# Side-chain replacements in an antibody Fv against CsrA

The target was the bacterial translational regulator CsrA.

Target sequence: MLALTRKKGESLVINNNIVVTILEVRGDQVKVGITAPKEVPIYREEVYVQIKEENKAAVDAEGMKALQSLIERKSTKKVEEK

Starting Fv, numbered sequentially along each chain: VH: EVQLQESGAELMKPGASVKISCKATGYNITLYNMEWIKQRPGHSLEWIGEIDPYDGFAYYNEKVKGKVTFTADASSNTAYMQLSSLTSEDSAVYYCARDGRVLDYWGQGTTLTVSS VL: DIELTQSPATLSVTPGDSVSLSCRASQSIMDQLHWYQQKSHESPRLLIKYADDLVSGIPSRFSGSGSGTDFTLSINSVETEDFGVYFCQQAMKAPLTFGGGTKLDIK

Co-folded model of the target and the binder:
Amino acid sequence: MLALTRKKGESLVINNNIVVTILEVRGDQVKVGITAPKEVPIYREEVYVQIKEENKAAVDAEGMKALQSLIERKSTKKVEEK
Amino acid sequence: EVQLQESGAELMKPGASVKISCKATGYNITLYNMEWIKQRPGHSLEWIGEIDPYDGFAYYNEKVKGKVTFTADASSNTAYMQLSSLTSEDSAVYYCARDGRVLDYWGQGTTLTVSS
Amino acid sequence: DIELTQSPATLSVTPGDSVSLSCRASQSIMDQLHWYQQKSHESPRLLIKYADDLVSGIPSRFSGSGSGTDFTLSINSVETEDFGVYFCQQAMKAPLTFGGGTKLDIK
């Protein structure tokens, strides 16, 4: 695991084409900006876990269509709340 | 279907404050950032900033810091932008737009006119 | 801030003509370039995302190309409903910025 220290306004780069920037820090919250090519999906961890659970169920055609729809949705910071 | 409905046109005096609303239907606003965009007559579009309606965490263009405040109310599915200490430079159309990596849905715009 | 320069500022054409609109970024923005159409008295409408992805429901006569700093919006056989202003927008880096627009006018 690589751990980096970044100040507000500073960035890190992944694979030469993914840029993660610390936009703002407010108490225990950090606003993170993520720029990546369109083919790179970006999810909050809790959304990603939900996608992984649906992918386990996606051996049928209906599950595959649902998974593809979720993967094509793009959100830099959103969490789907239930 | 996703729709963003903004509040109606405003005629304001210099020095006043105004609050523009953006009501979302067809999705839960806590799932996407809301962007605010300014357009003066005959000018291009200017990004004002964004809010994450999930927690109310706003991020502003440095050019408008201190002028603008974003809020959101999850129970009414509505985002708000407040402009303070109005001047004639604030006369513009203001748009809200949903951001899920692109600005895919836009409000109809709110015309603000600031005159003596 | 990343500046976007659109050219030409105005383009006068006859319906049926094919046109190309230019957007140039002050630094590389990879594929992080989106195109919008704004008709008179309307809000902007997303046409193309990520330089070349046509949005569902947008006519196939619209297409986009480019990456890095030079981008093009093409309209094959302009129709009367296509007249308006076209803006490019970068999403590479905050603050988000827009080009100055290209006005597509009837000749």

Every structure and binding outcome described here was computed, not measured.

## 1. Variant at heavy-chain 54 and light-chain 31

Heavy-chain Y54H + light-chain D31E was predicted to outperform the starting design and became the baseline. His54, like the tyrosine before it, only grazed target Arg44. Light-chain Asp31 had hydrogen-bonded to the backbone of target Lys38 but lay near target Glu39, whereas Glu31 made no steady contact. Relief of repulsion between the acids may have outweighed the lost bond.

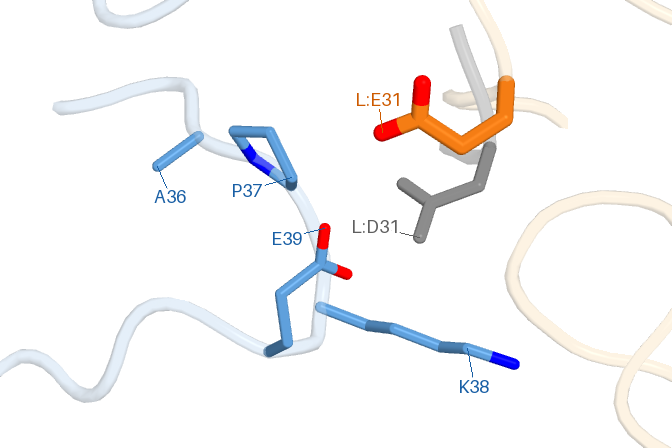
Light-chain D31E near target Lys38 and Glu39, with the old side chain gray, the new one orange and target residues blue. In every panel, a dashed line is a polar contact in that particular model; the description keeps to bonds found in a majority of the models.

## 2. Variant at light-chain 94 and 96

For light-chain A94G + L96Y, predicted binding went down. Gly94 gave up alanine's faint contact with target Leu23, and neither leucine nor tyrosine at 96 engaged the target. The pose shifted, with heavy-chain Glu50 settling against target Lys31 and heavy-chain Phe57 leaving target Val30. These small changes offered no clear explanation.

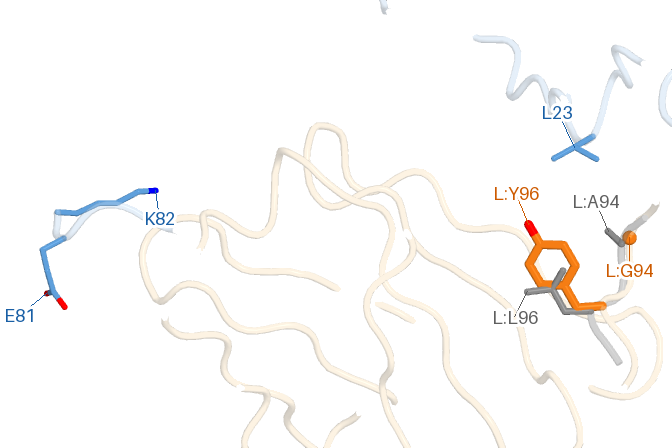
Light-chain A94G + L96Y, shown with target Leu23, Glu81 and Lys82.

## 3. Variant at heavy-chain 31 and 59

With heavy-chain L31Y + Y59F, the predicted outcome was essentially unchanged affinity, and the baseline stayed. In a shifted pose, Tyr31 lay against target Arg73, where leucine had met target Lys77. Phe59 preserved tyrosine's packing against target Leu23 and Lys31, suggesting that the hydroxyl was dispensable.

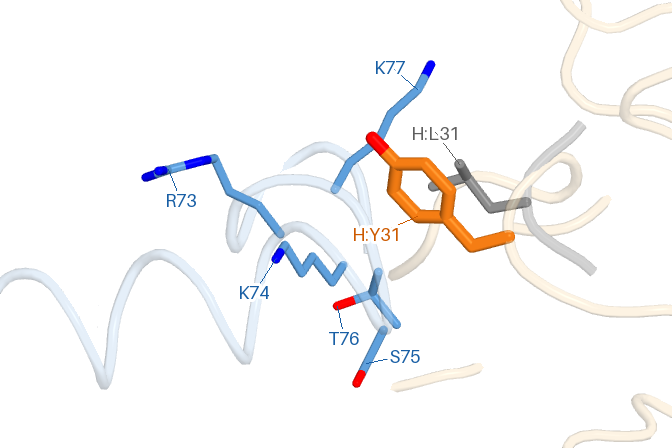
Heavy-chain L31Y beside the target stretch from Arg73 to Lys77.

## 4. Variant at heavy-chain 54, 56 and 58 and light-chain 94

The binder bearing heavy-chain H54Y + G56N + A58G and light-chain A94K beat the baseline in the predictions and replaced it. The restored Tyr54 now rested against target Arg44 and hydrogen-bonded to target Glu46. Gly58 formed a backbone hydrogen bond to target Arg26, while Asn56 made no steady contact. Light-chain Lys94 packed against target Leu23, which alanine had hardly reached.

As the pose shifted, heavy-chain Glu50 and Tyr59 gained packing against target Lys31 and Glu24, respectively. Heavy-chain Phe57 lost target Val30 and its backbone bond to target Lys31. No single replacement could be credited.

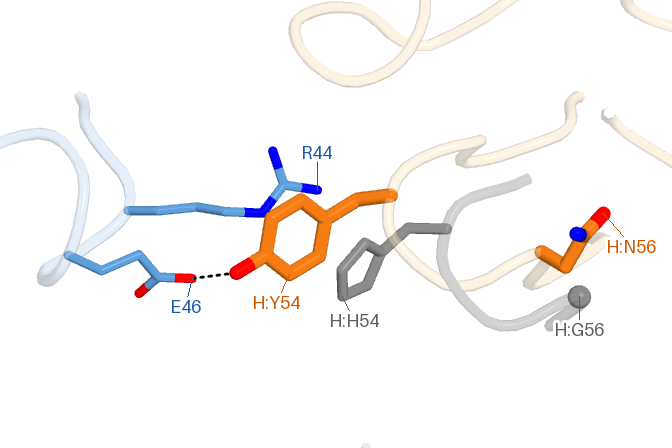
Heavy-chain H54Y + G56N, shown with target Arg44 and Glu46.

## 5. Variant at heavy-chain 33 and light-chain 94

Heavy-chain N33R + light-chain K94R was predicted to fall far below the baseline. No reliable pose emerged, so new contacts could not be assigned. Heavy-chain Asn33 had sat at the edge of target Lys31, where a bulky positive arginine might be repelled. Arg94 could also have disturbed the packing that lysine made against target Leu23.

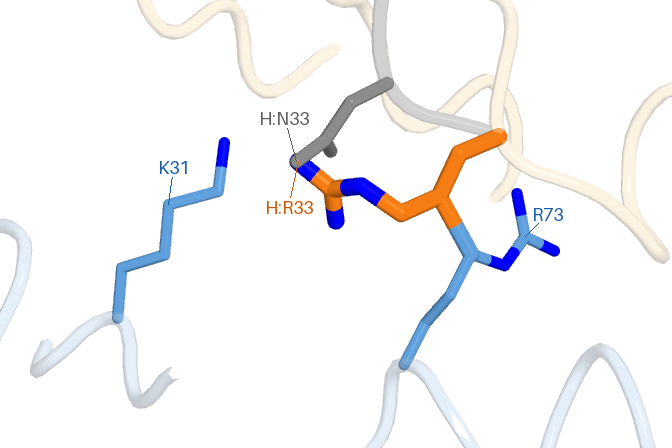
Heavy-chain N33R, shown with target Lys31 and Arg73.

## 6. Variant at heavy-chain 59 and light-chain 53

For heavy-chain Y59W + light-chain D53N, modelled binding decreased. Trp59 kept target Leu23 and Lys31 but lost Glu24, and the pose moved, parting light-chain Lys94 from target Leu23. Neutral Asn53 could not reproduce aspartate's salt bridge to target Lys38. Either the larger ring or the missing charge could have been responsible.

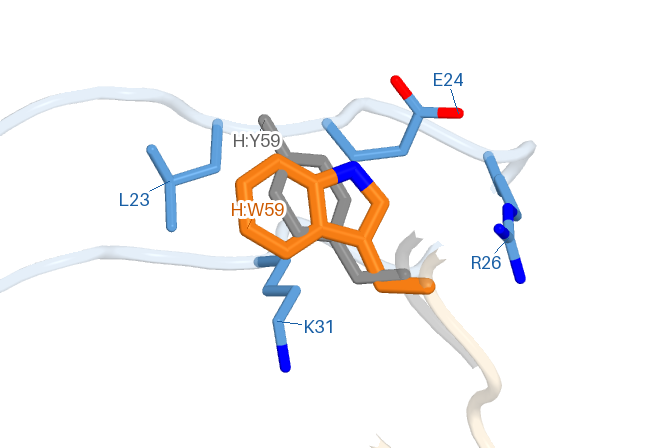
Heavy-chain Y59W near target Leu23, Glu24, Arg26 and Lys31.

## 7. Variant at heavy-chain 57 and light-chain 32

With heavy-chain F57Y + light-chain Q32I, the predicted outcome was a large loss of affinity, without a trustworthy pose. In CDR-H2, Phe57 had lain across the target's strand residues Glu24, Arg26, Gln29 and Lys31. In CDR-L1, Gln32 had packed against target Thr35 and hydrogen-bonded to the backbone of target Ala36. Isoleucine's side chain cannot make that bond, though the added hydroxyl at 57 may also have interfered.

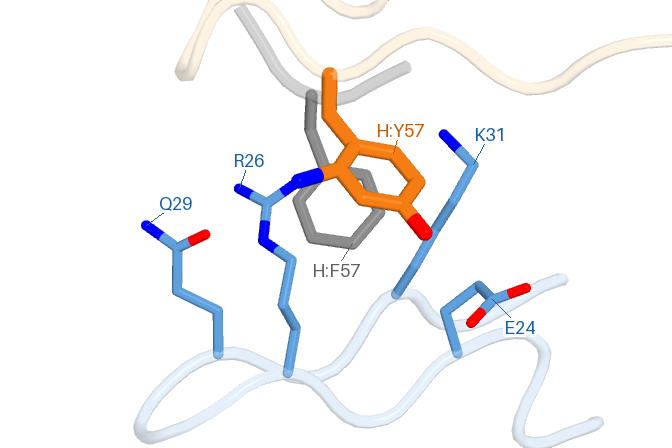
Heavy-chain F57Y, shown with target Glu24, Arg26, Gln29 and Lys31.

## 8. Variant at heavy-chain 33 and 100

The binder bearing heavy-chain N33E + G100S performed like the baseline in the predictions and was not kept. Glu33 turned a marginal contact with target Lys31 into a salt bridge, while position 100 stayed unengaged. That lysine already paired with heavy-chain Glu50, so a second acid may have added too little to repay the cost of shedding water.

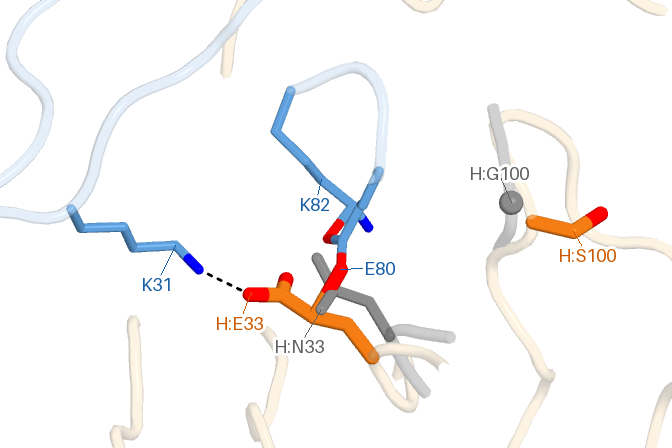
Heavy-chain N33E + G100S, shown with target Lys31, Glu80 and Lys82.

## 9. Variant at heavy-chain 57 and light-chain 52

Heavy-chain F57M + light-chain D52T was predicted to underperform the baseline. Met57 retained target Arg26, Gln29 and Lys31 but lost Glu24. Heavy-chain Tyr59 also lost target Glu24, and light-chain Lys94 lost target Leu23. Light-chain position 52 only brushed target Lys38 before and after. A flexible methionine probably covered the strands less well than a flat ring.

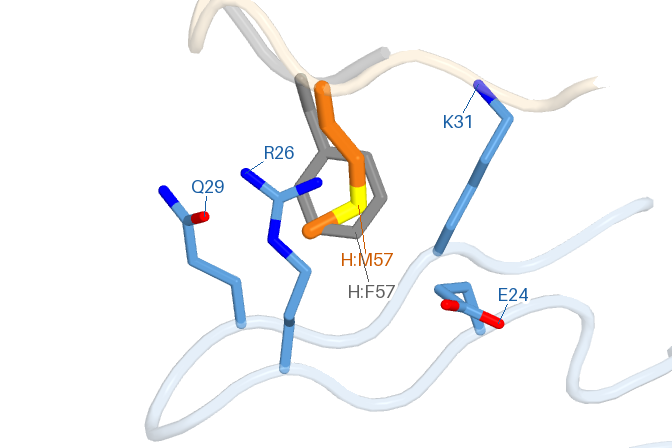
Heavy-chain F57M beside target Glu24, Arg26, Gln29 and Lys31.

## 10. Variant at heavy-chain 28 and 57

For heavy-chain N28Q + F57S, computed binding fell. Asn28 had packed against target Ser75 and made a backbone hydrogen bond to target Thr76, and Gln28 did neither. Ser57 exchanged broad ring packing for a hydrogen bond to target Lys31, apparently a poor trade. The pose shifted, separating heavy-chain Glu50 from target Lys31 and light-chain Lys94 from target Leu23.

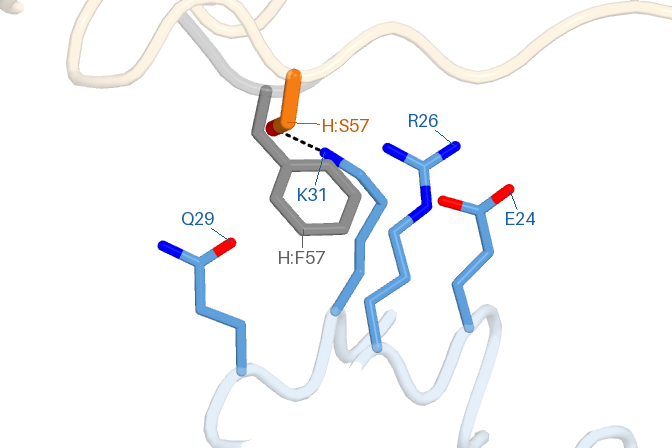
Heavy-chain F57S near target Glu24, Arg26, Gln29 and Lys31.

## 11. Variant at heavy-chain 30 and 54

With heavy-chain T30I + Y54W, the predicted outcome was a gain of affinity, and this variant became the baseline. Thr30 had scarcely met target Arg44, whereas Ile30 packed against the helical target residues Ile71 and Lys74. Trp54 gave up tyrosine's hydrogen bond to target Glu46 but kept Arg44 and added Val47 and Lys74. Heavy-chain Asn28 also reached target Ile71. Together, the more hydrophobic side chains probably buried more helical surface, including the hydrocarbon part of the lysine.

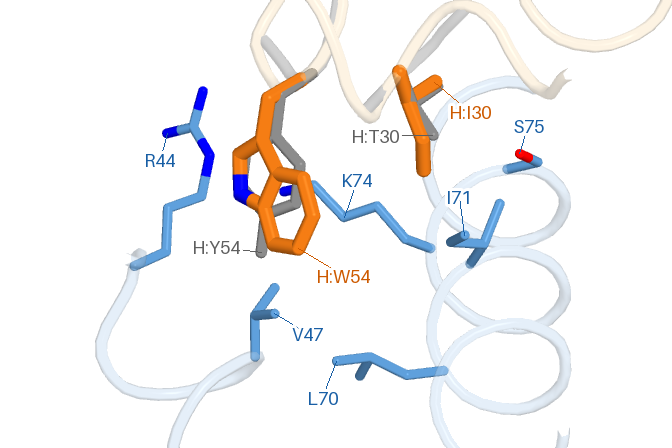
Heavy-chain T30I + Y54W near target Arg44, Val47, Ile71 and Lys74, with the old binder laid onto the new pose.

## 12. Variant at heavy-chain 57 and 59

The binder bearing heavy-chain F57H + Y59L trailed the baseline in the predictions. His57 gained a hydrogen bond to target Glu24 but lost Gln29, and Leu59 no longer reached target Leu23. Heavy-chain Glu50 lost its packing against target Lys31, and heavy-chain Gly58 its bond to target Arg26. The new polar contact seemingly could not offset the reduced coverage.

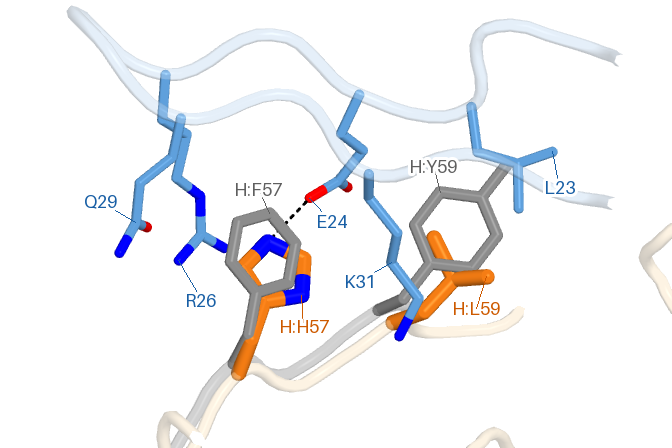
Heavy-chain F57H + Y59L beside target Leu23, Glu24, Arg26, Gln29 and Lys31.

## 13. Variant at heavy-chain 55 to 57 and light-chain 53

Heavy-chain D55Y + N56H + F57L with light-chain D53E was predicted to perform far worse than the baseline. Tyr55 forfeited aspartate's salt bridge to target Lys74 and its backbone hydrogen bond to target Lys78. His56 lost a faint contact with that same Lys78, and Leu57 covered only target Arg26 and Lys31. Light-chain Glu53 preserved the packing and salt bridge with target Lys38, so the cost probably arose in the heavy chain.

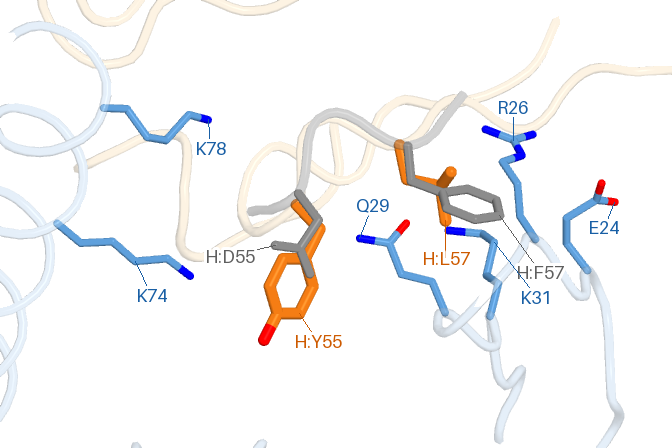
Heavy-chain D55Y + F57L, shown with target Glu24, Arg26, Gln29, Lys31, Lys74 and Lys78.

## 14. Variant at light-chain 32 and 50

For light-chain Q32T + Y50Q, expected binding dropped. Thr32 still met target Thr35 but, perhaps being too short, missed glutamine's hydrogen bond to the target Ala36 backbone. Gln50 only skimmed target Ala36 and Lys38, whereas the tyrosine ring had rested against that lysine. Both replacements thus removed contacts with the same target loop.

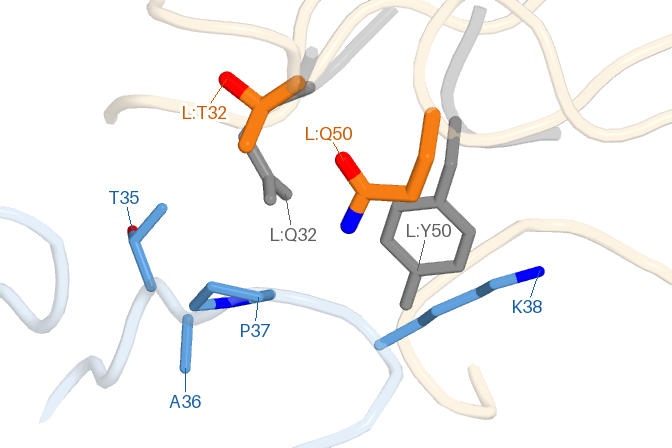
Light-chain Q32T + Y50Q along target Thr35, Ala36, Pro37 and Lys38.

## 15. Variant at heavy-chain 30, 31, 54 and 57

With heavy-chain I30T + L31N + W54Y + F57W, the predicted outcome was a loss of affinity. Thr30 and Asn31 abandoned packing against target Leu67, Ile71 and Lys74, and Tyr54 kept only target Arg44. The pose shifted, and heavy-chain Asn28 and Glu50 lost packing against target Ile71 and Lys31, respectively. Trp57 kept all of phenylalanine's partners, added target Val30 and hydrogen-bonded to target Glu24. The lost helical contacts were therefore the likelier cause.

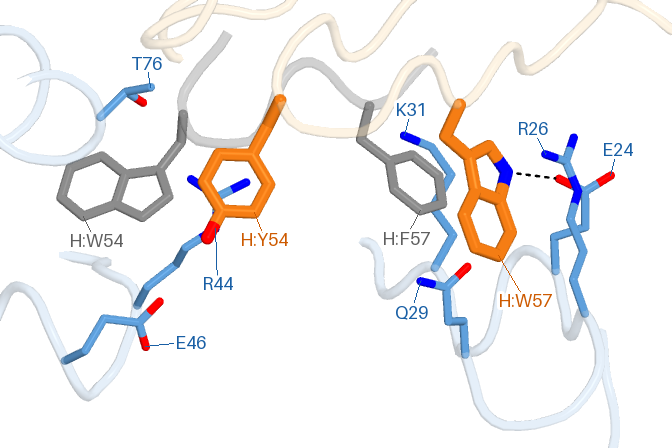
Heavy-chain W54Y + F57W, shown with target Glu24, Arg26, Gln29, Lys31, Arg44 and Glu46.

## 16. Variant at heavy-chain 55 and 101

The binder bearing heavy-chain D55E + R101V underperformed the baseline in the predictions. Glu55 kept the salt bridge to target Lys74 and traded the bond to target Lys78 for one to Gln29. In CDR-H3, Arg101 had hydrogen-bonded to the backbone of target Ala36, Pro37 and Val40 and packed against Ile42. Valine, short and nonpolar, made none of these contacts, which probably explained much of the decline.

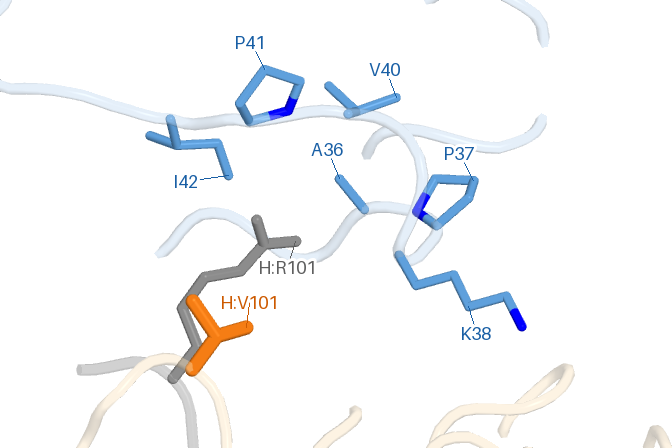
Heavy-chain R101V beside the target loop from Ala36 to Ile42.

## 17. Variant at heavy-chain 52 and 54

Heavy-chain D52G + W54M was predicted to rank far below the baseline. Gly52 lost aspartate's salt bridge to target Arg44, and Met54 held none of tryptophan's contacts with target Arg44, Val47 and Lys74. Heavy-chain Asn28 and Ile30 also lost target Ile71 and Lys74, respectively. Releasing Arg44 from both partners apparently loosened the neighboring helical contacts too.

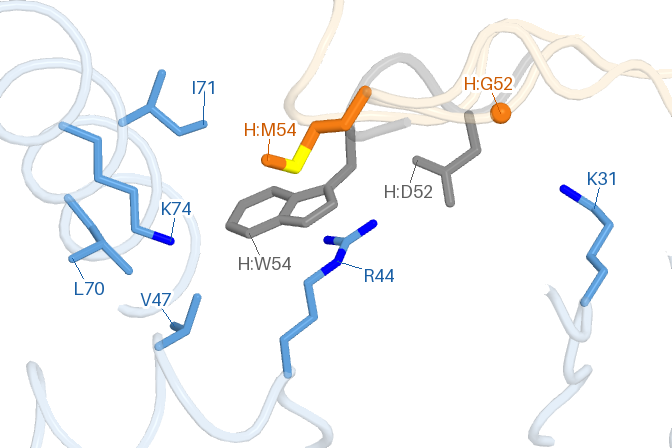
Heavy-chain D52G + W54M near target Lys31, Arg44, Val47, Ile71 and Lys74.

## What the predictions favored against CsrA

The best design was variant 11, with a confidently modelled interface and far better predicted binding than the start. It carried heavy-chain T30I + Y54W + G56N + A58G and light-chain D31E + A94K.

Final sequence: VH: EVQLQESGAELMKPGASVKISCKATGYNIILYNMEWIKQRPGHSLEWIGEIDPWDNFGYYNEKVKGKVTFTADASSNTAYMQLSSLTSEDSAVYYCARDGRVLDYWGQGTTLTVSS VL: DIELTQSPATLSVTPGDSVSLSCRASQSIMEQLHWYQQKSHESPRLLIKYADDLVSGIPSRFSGSGSGTDFTLSINSVETEDFGVYFCQQAMKKPLTFGGGTKLDIK

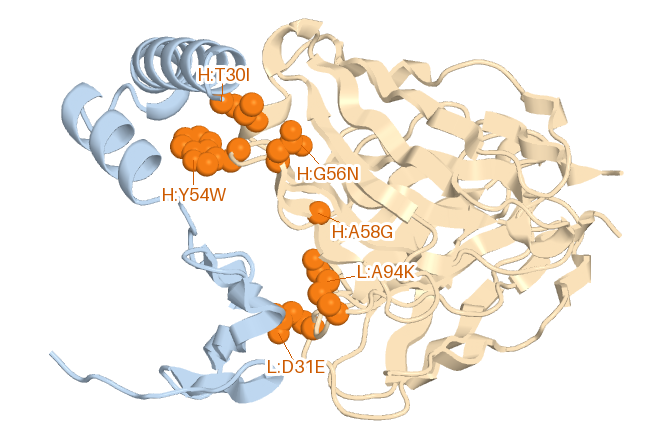
The final complex, with the target pale blue, the binder pale orange and side chains that differ from the start as orange spheres.

Because replacements always came in groups, the preferences of individual positions remained inferences. The predictions favored hydrophobic heavy-chain Ile30, Leu31 and Trp54 against target Val47, Leu67, Ile71 and Lys74, and aromatic rings at heavy-chain 57 and 59 across the strands. They also favored acids at heavy-chain 50, 52 and 55 and light-chain 53, facing target Lys31, Arg44, Lys74 and Lys38, respectively. The target loop suited the long hydrogen-bond donors heavy-chain Arg101 and light-chain Gln32, with light-chain Tyr50 against its Lys38.

The predictions argued against shrinking the aromatic side chains, neutralizing the paired acids or shortening the donors, and possibly against a positive charge beside target Lys31. An extra hydrogen bond or salt bridge did not ensure better predicted binding, particularly when it came at the expense of packing.